Target, the autoproteolytic subunit of translesion error-prone DNA polymerase V from Pseudomonadota (possibly a single domain of it): MRWPVQAGFPSPAEDDQEPAIDLNALLVPHPEATFLLRVRGHSMTGAGIDDGDVLLVDKALTPSHGRIVIAVVDGEFTVKRLHLSGDGVRLEAANPDYAPIRFQDGQELQVWGVVTRVIKTL

Starting design, a 74-residue minibinder: MSEEEERYERELEEGLRALFGYLPDEDDENELELYFEMEVGGRIFEGWVPATPENIALFERLRRLYAEYRRARQ

A model of the two together, with the target as the first chain:
Amino acid sequence: MRWPVQAGFPSPAEDDQEPAIDLNALLVPHPEATFLLRVRGHSMTGAGIDDGDVLLVDKALTPSHGRIVIAVVDGEFTVKRLHLSGDGVRLEAANPDYAPIRFQDGQELQVWGVVTRVIKTL
Amino acid sequence: MSEEEERYERELEEGLRALFGYLPDEDDENELELYFEMEVGGRIFEGWVPATPENIALFERLRRLYAEYRRARQ
Repeated sequence: MRWPVQAGFPSPAEDDQEPAIDLNALLVPHPEATFLLRVRGHSMTGAGIDDGDVLLVDKALTPSHGRIVIAVVDGEFTVKRLHLSGDGVRLEAANPDYAPIRFQDGQELQVWGVVTRVIKTL
Repeated sequence: MSEEEERYERELEEGLRALFGYLPDEDDENELELYFEMEVGGRIFEGWVPATPENIALFERLRRLYAEYRRARQ
């Protein structure tokens, strides 16, 4: 699937010798693994992700500690912060009103993709 | 709110949910929506759908099929 929104700054003229900024190259290194997801809810407000924001999600990236990810929890896709330590794996909301999700022995974390950008409509 | 008022509210909400499939302003734990855009047979399909496991799996299948469809049109 191609990128559903073409983002770029218009150039004043095509014969301008200055190169145009290629936002797709900057923001979408893996187009075939990139998805847009819109947030509904308030679990990540402490990370600056608000209801109605659009997330740029890359399935080709390997998740690491502290990254915001799209995970599958109880059969549902959700956005959380990934906490990896020697003590275990947790998925944390960025909102004190939401409890963290812990994984016990034998449970597997299913990270679907890594959030690389938050797109806000002002 | 009186006990009778609460009963009427509950009955109205039940009926409205049945009529509309949900209640307006109800907190919905469906945290994510998936964006799609495809053009098939000159018709544009564009929008947001709940990012349920079923919808995600279906969209990933459609995305692969759409790539094949686009290649066949070139």

The site centres on the target strand from T34 to V39 and the loop residue R40 just beyond it. Target F35, L37, V39, I70, F77, V79 and W112 offer nonpolar surface, while target R38, R40, K59 and K80 bring positive charge. The binder pairs its first strand with the target strand, through backbone hydrogen bonds from its E31, E33 and Y35 to target R40, R38 and L36. Its second strand and second helix cover the surface nearby.

All structures and binding outcomes here come from computation, not from experiments. Each candidate changes the template, meaning the best design so far, and is compared with it. Residues belong to the binder unless marked as the target's.

## Candidate 1: L32F/W48F

L32, in the first strand, sits among target L37, V39, I70, F77, T78 and V79. W48, in the second, lies against target L37, R38 and V54. With phenylalanine at both, predicted binding is about the same, and the template stays.

F32 keeps leucine's partners, while F48 loses target L37. The pose shifts, bringing Y22 to target H42 but breaking the salt bridge from E31 to target K80. Large nonpolar replacements seem tolerable here.

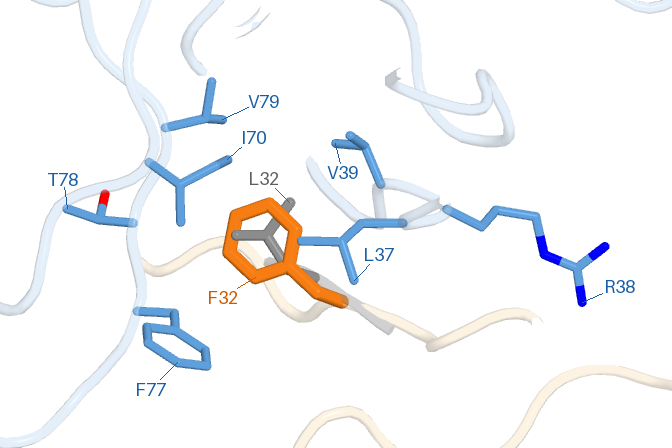
L32F, with the old side chain in gray, the new in orange, and target residues including L37, V39, I70 and F77 in blue. The close-ups each come from a single predicted structure, whose polar contacts are dashed; a bond that most other predictions lack is treated as absent in the text.

## Candidate 2: N30E/L32M/W48H

Loop residue N30 only grazes target R40, whereas L32 fills the nonpolar patch and W48 covers target L37, R38 and V54. Changing them together is expected to hurt, so the candidate is dropped.

No reliable pose emerges. A flexible methionine and a smaller, more polar histidine may weaken the packing, though no single change can be blamed.

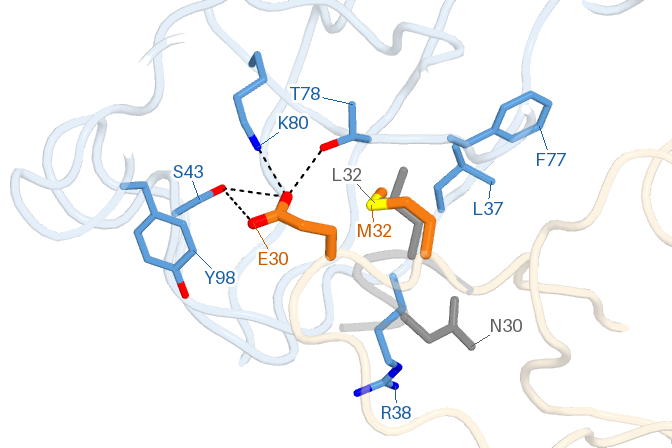
L32M and N30E, with target residues including L37, R38, S43, F77 and K80.

## Candidate 3: E29Y

E29 lies in the loop before the first strand and just brushes target E76. Tyrosine makes little difference to predicted binding and is not kept.

Y29 finds no lasting partner, and in a shifted pose L32 loses target L37 and P53 loses target G75. This side chain probably contributes little to the interface.

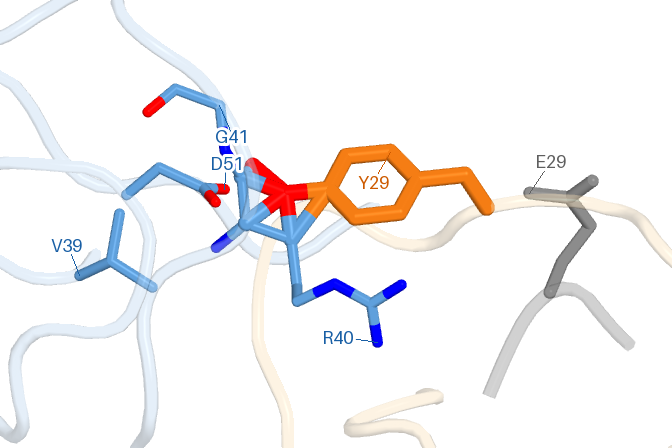
E29Y near target V39, R40, G41 and D51, with the old binder laid onto the new pose.

## Candidate 4: L32E/L34Q/Y35M

Along the first strand, L32 occupies the nonpolar patch, L34 meets target F35 and L37, and Y35 pairs with and rests on target L36. The candidate is predicted to bind worse, leaving the template as it is.

The binder cannot be placed with confidence. A likely cause is the cost of burying charged and polar groups where leucines were, although Y35M may also contribute.

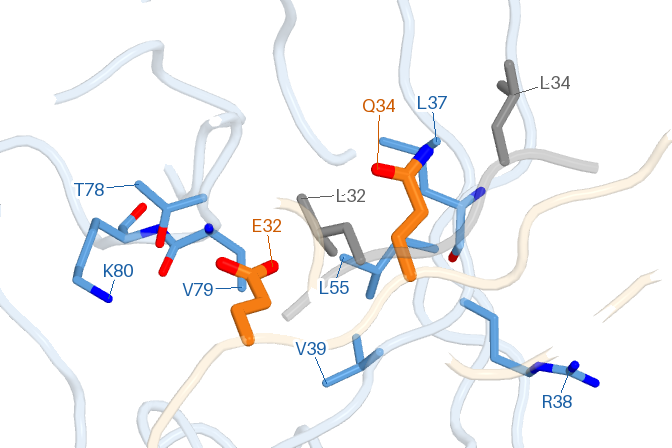
L32E and L34Q laid onto the earlier pose, with target residues including L37, V39, L55 and V79.

## Candidate 5: I56L

From the second helix, I56 touches target F77 and W112. Its isomer leucine is expected to be roughly neutral, and the template keeps isoleucine.

L56 reaches the same rings. The pose moves, adding a hydrogen bond from N30 to target S43 while E31 loses its bonds to target T78 and K80, and L32 leaves target L37. The exact branching at 56 appears unimportant.

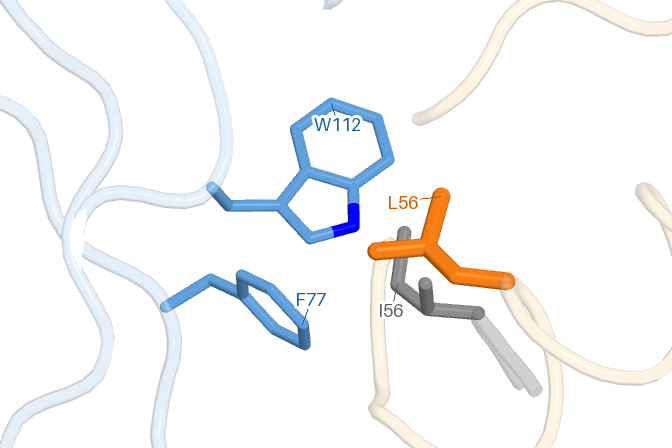
I56L beside target F77 and W112.

## Candidate 6: E33F

E33, in the first strand, pairs with the backbone of target R38 and forms salt bridges with target R38 and R40. With phenylalanine here, the design is predicted to bind far better and becomes the template.

F33 keeps the backbone bond, gives up the salt bridges and lies against target R40. That arginine also gains backbone hydrogen bonds with D28 and N30 and a salt bridge with D28. An aromatic ring is a good partner for arginine's flat, charged end, but the benefit may owe as much to the newly engaged loop.

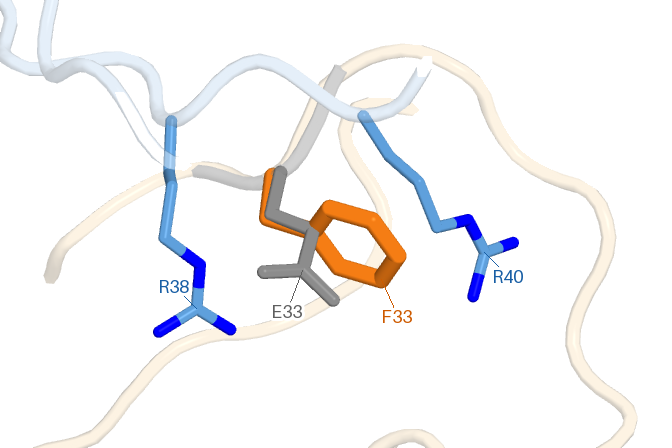
E33F with target R38 and R40.

## Candidate 7: F33E/L34F/A72R

F33 rests on target R40 and L34 on target F35 and L37, while A72, late in the second helix, has no consistent contact. These changes are expected to hurt badly and are discarded.

There is no dependable pose to inspect. Undoing E33F plausibly explains much of the loss, and a bulkier residue at 34 may add to it.

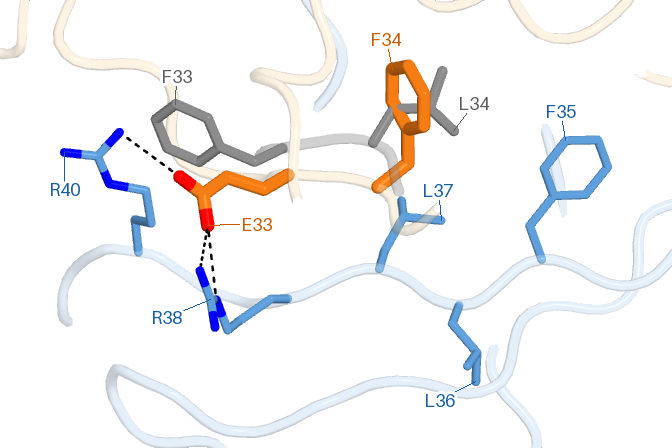
F33E and L34F with target F35, L36, L37, R38 and R40.

## Candidate 8: N30I/W48V/P53E

In the template, N30 makes a backbone hydrogen bond to target R40, W48 covers target L37, R38 and V54, and P53 meets target F77 from the second helix. The candidate is predicted to bind far worse, so the template stands.

Its placement is uncertain. Valine offers much less surface than tryptophan and isoleucine could disturb the loop, but the effects cannot be separated.

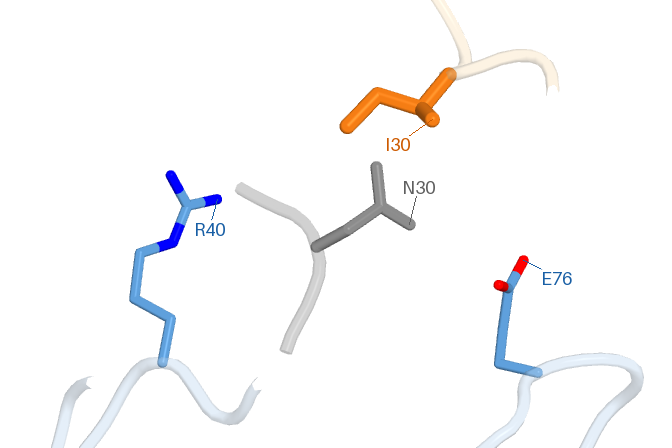
N30I laid onto the earlier pose, near target R40 and E76.

## Candidate 9: D28E/N30A/F33H

All these positions face target R40: D28 and N30 through backbone hydrogen bonds, D28 also through a salt bridge, and F33 through packing. The combination is expected to hurt and is not carried forward.

E28 retains the hydrogen bond but not the salt bridge, and A30 hardly reaches the arginine. H33 keeps phenylalanine's contacts. A looser hold by the loop is a reasonable explanation, though the more polar ring may matter too.

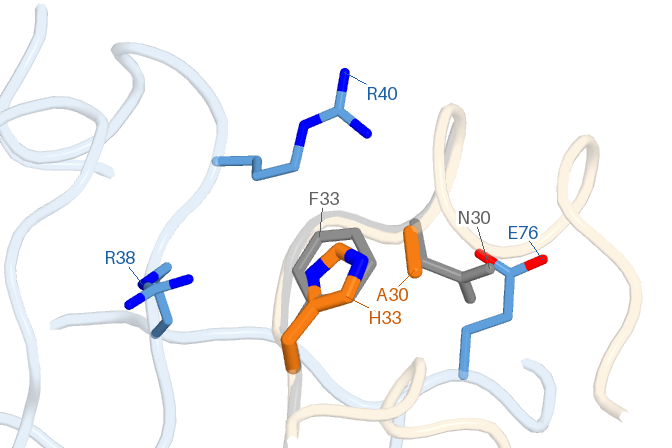
F33H and N30A with target R38, R40 and E76.

## Candidate 10: P24A/Y35R

P24 is a loop residue without a stable target contact. Y35 pairs with the backbone of target L36 and leans on that residue. Predicted to bind better, this candidate becomes the template.

R35 preserves both interactions, presumably packing through its long aliphatic stem, and A24 still has no steady partner. Target R40 loses its salt bridge with D28 and its hydrogen bond with N30. The contacts do not explain the gain, and neither change is tested alone.

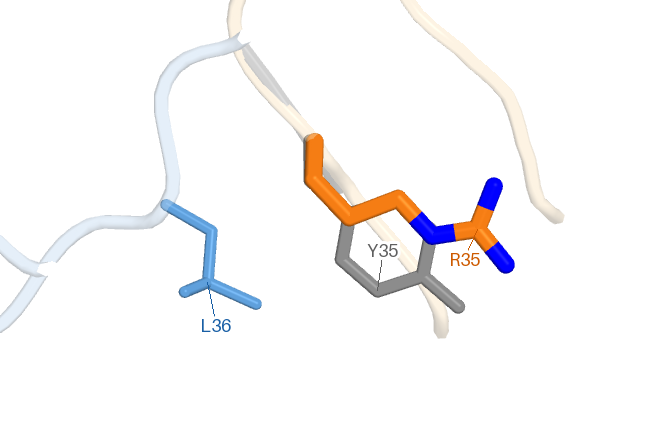
Y35R beside target L36.

## Candidate 11: L34Y

L34 lies against target F35 and L37. Tyrosine in its place is expected to hurt, so leucine stays.

Y34 holds target L37 but loses target F35, and R63 loses a hydrogen bond to the backbone of target E32. New packing by A51 and P53 does not compensate. The larger, hydroxyl-bearing ring probably fits this nonpolar spot less well.

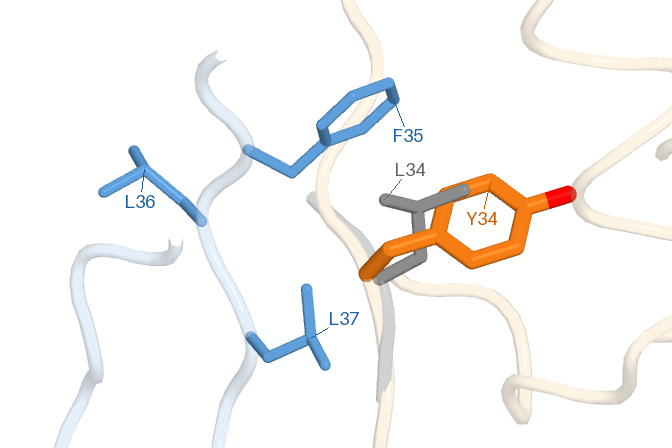
L34Y with target F35, L36 and L37.

## Candidate 12: W48I/T52N

W48 now rests on target R38 and V54, and loop residue T52 skims target F77. The result is predicted to bind much worse and is set aside.

I48 scarcely reaches target R38, and N52 remains marginal. L34 also loses target F35, and R35 loses its backbone pairing and packing with target L36. This suggests that a large ring at 48 helps hold the first strand in place, though T52N may share the blame.

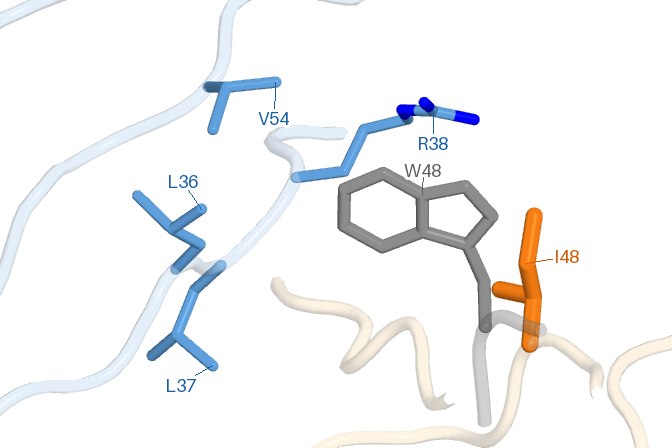
W48I with target L36, L37, R38 and V54.

## Candidate 13: E31Y/F33V/W48V

E31 pairs with the backbone of target R40 and hydrogen-bonds to target T78. F33 lies on target R40, and W48 on target R38 and V54. Replacing them is expected to hurt severely, and the template is unchanged.

No trustworthy pose results. Swapping rings for valines probably strips packing from the target arginines, while tyrosine removes a negative charge near target K80.

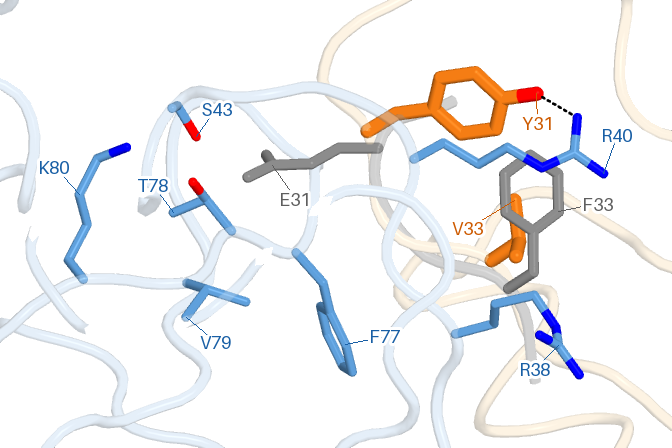
E31Y and F33V, with target residues including R38, R40, T78 and K80.

## Candidate 14: P53E/I56V

In the second helix, P53 touches target F77, and I56 touches target F77 and W112. Predicted binding stays about level, and neither change is adopted.

E53 meets target G75 and F77, and V56 still reaches both rings. This end of the helix seems permissive, which hints that P53E is not the main problem in candidate 8.

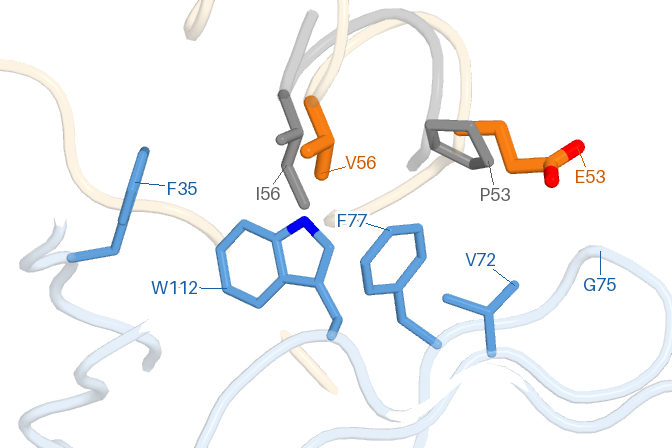
I56V and P53E with target F35, V72, G75, F77 and W112.

## Candidate 15: L32M/W48V

L32 contacts target L37, V39, I70, F77, T78 and V79, while W48 covers target R38 and V54. This pair is predicted to bind far worse and is left behind.

M32 loses target I70 and T78, V48 only grazes target R38, and L34 slips off target F35. Thinner packing is the likely cause. Every candidate with valine or isoleucine at 48 fares similarly, although each carries other changes.

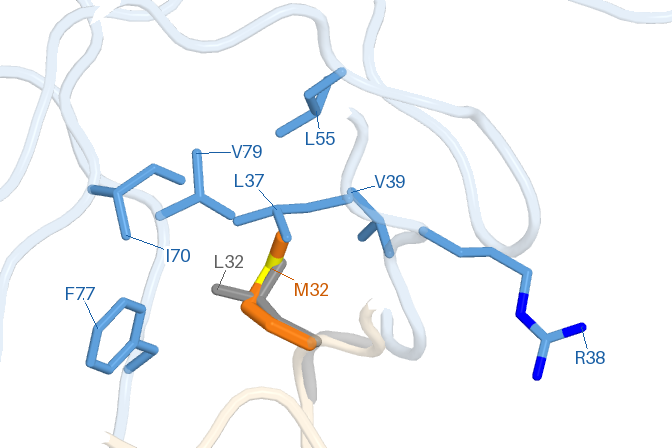
L32M, with target residues including L37, V39, I70, F77 and V79.

## Candidate 16: F20V/F33D/A51I

F20, in the first helix, has no persistent target contact. F33 pairs with target R38 and rests on target R40, and loop residue A51 lies at the fringe of target L37 and F77. Together the changes are expected to help, and they enter the template.

I51 packs against target L37, F77 and W112. D33 keeps the backbone pairing and forms salt bridges with target R38 and R40, while V20 has no steady contact. Elsewhere, D25 gains a backbone hydrogen bond to target R40 and L32 loses target V79. Fuller nonpolar packing and charge pairing may both contribute. However, the starting glutamate makes the same salt bridges and is outdone by phenylalanine, so charge alone is an unlikely explanation.

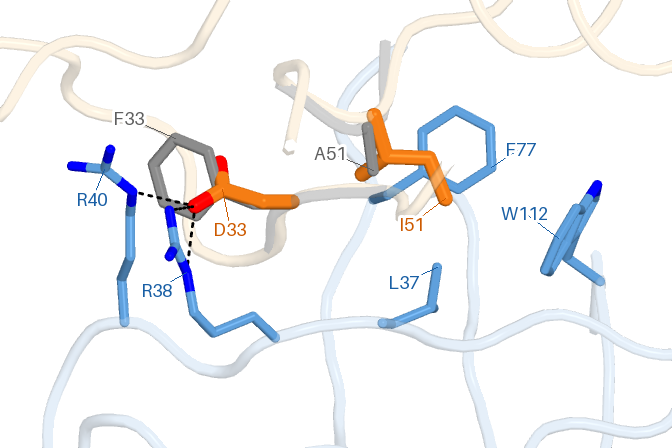
F33D and A51I with target L37, R38, R40, F77 and W112.

## The final design

The best design overall is candidate 16: MSEEEERYERELEEGLRALVGYLADEDDENELDLRFEMEVGGRIFEGWVPITPENIALFERLRRLYAEYRRARQ

It carries F20V/P24A/E33D/Y35R/A51I relative to the start, with position 33 passing through phenylalanine on the way. It is predicted to bind far better than the starting design, and its modelled interface is confident.

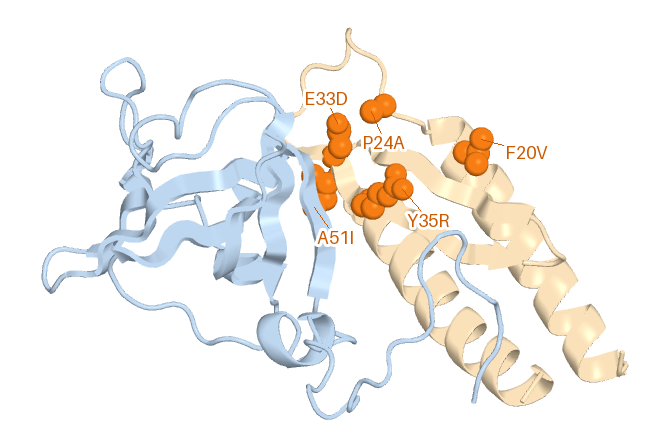
The whole final complex, with the target in pale blue, the binder in pale orange and side chains that differ from the start as orange spheres.

## What this target wants

The predictions favor a strand whose backbone at 31, 33 and 35 pairs with target R40, R38 and L36, supported by nonpolar packing. Leucine suits 32 and 34, and a large aromatic suits 48, with phenylalanine tolerated at 32 and 48 together. Around target F77 and W112, isoleucine at 51 is part of a favorable combination, and 56 accepts isoleucine, leucine or valine. F59, E60 and R63 cover target F35, though no candidate varies them.

On the polar side, the predictions favor a loop that hydrogen-bonds to target R40, with E31 near target T78 and K80. Position 33 can meet the target arginines with phenylalanine or, alongside other changes, aspartate. Arginine at 35 is favored in company with P24A.

They disfavor tyrosine at 34 and, on the evidence of combined changes, valine or isoleucine at 48, methionine at 32, and polar or charged side chains in place of the leucines at 32 and 34.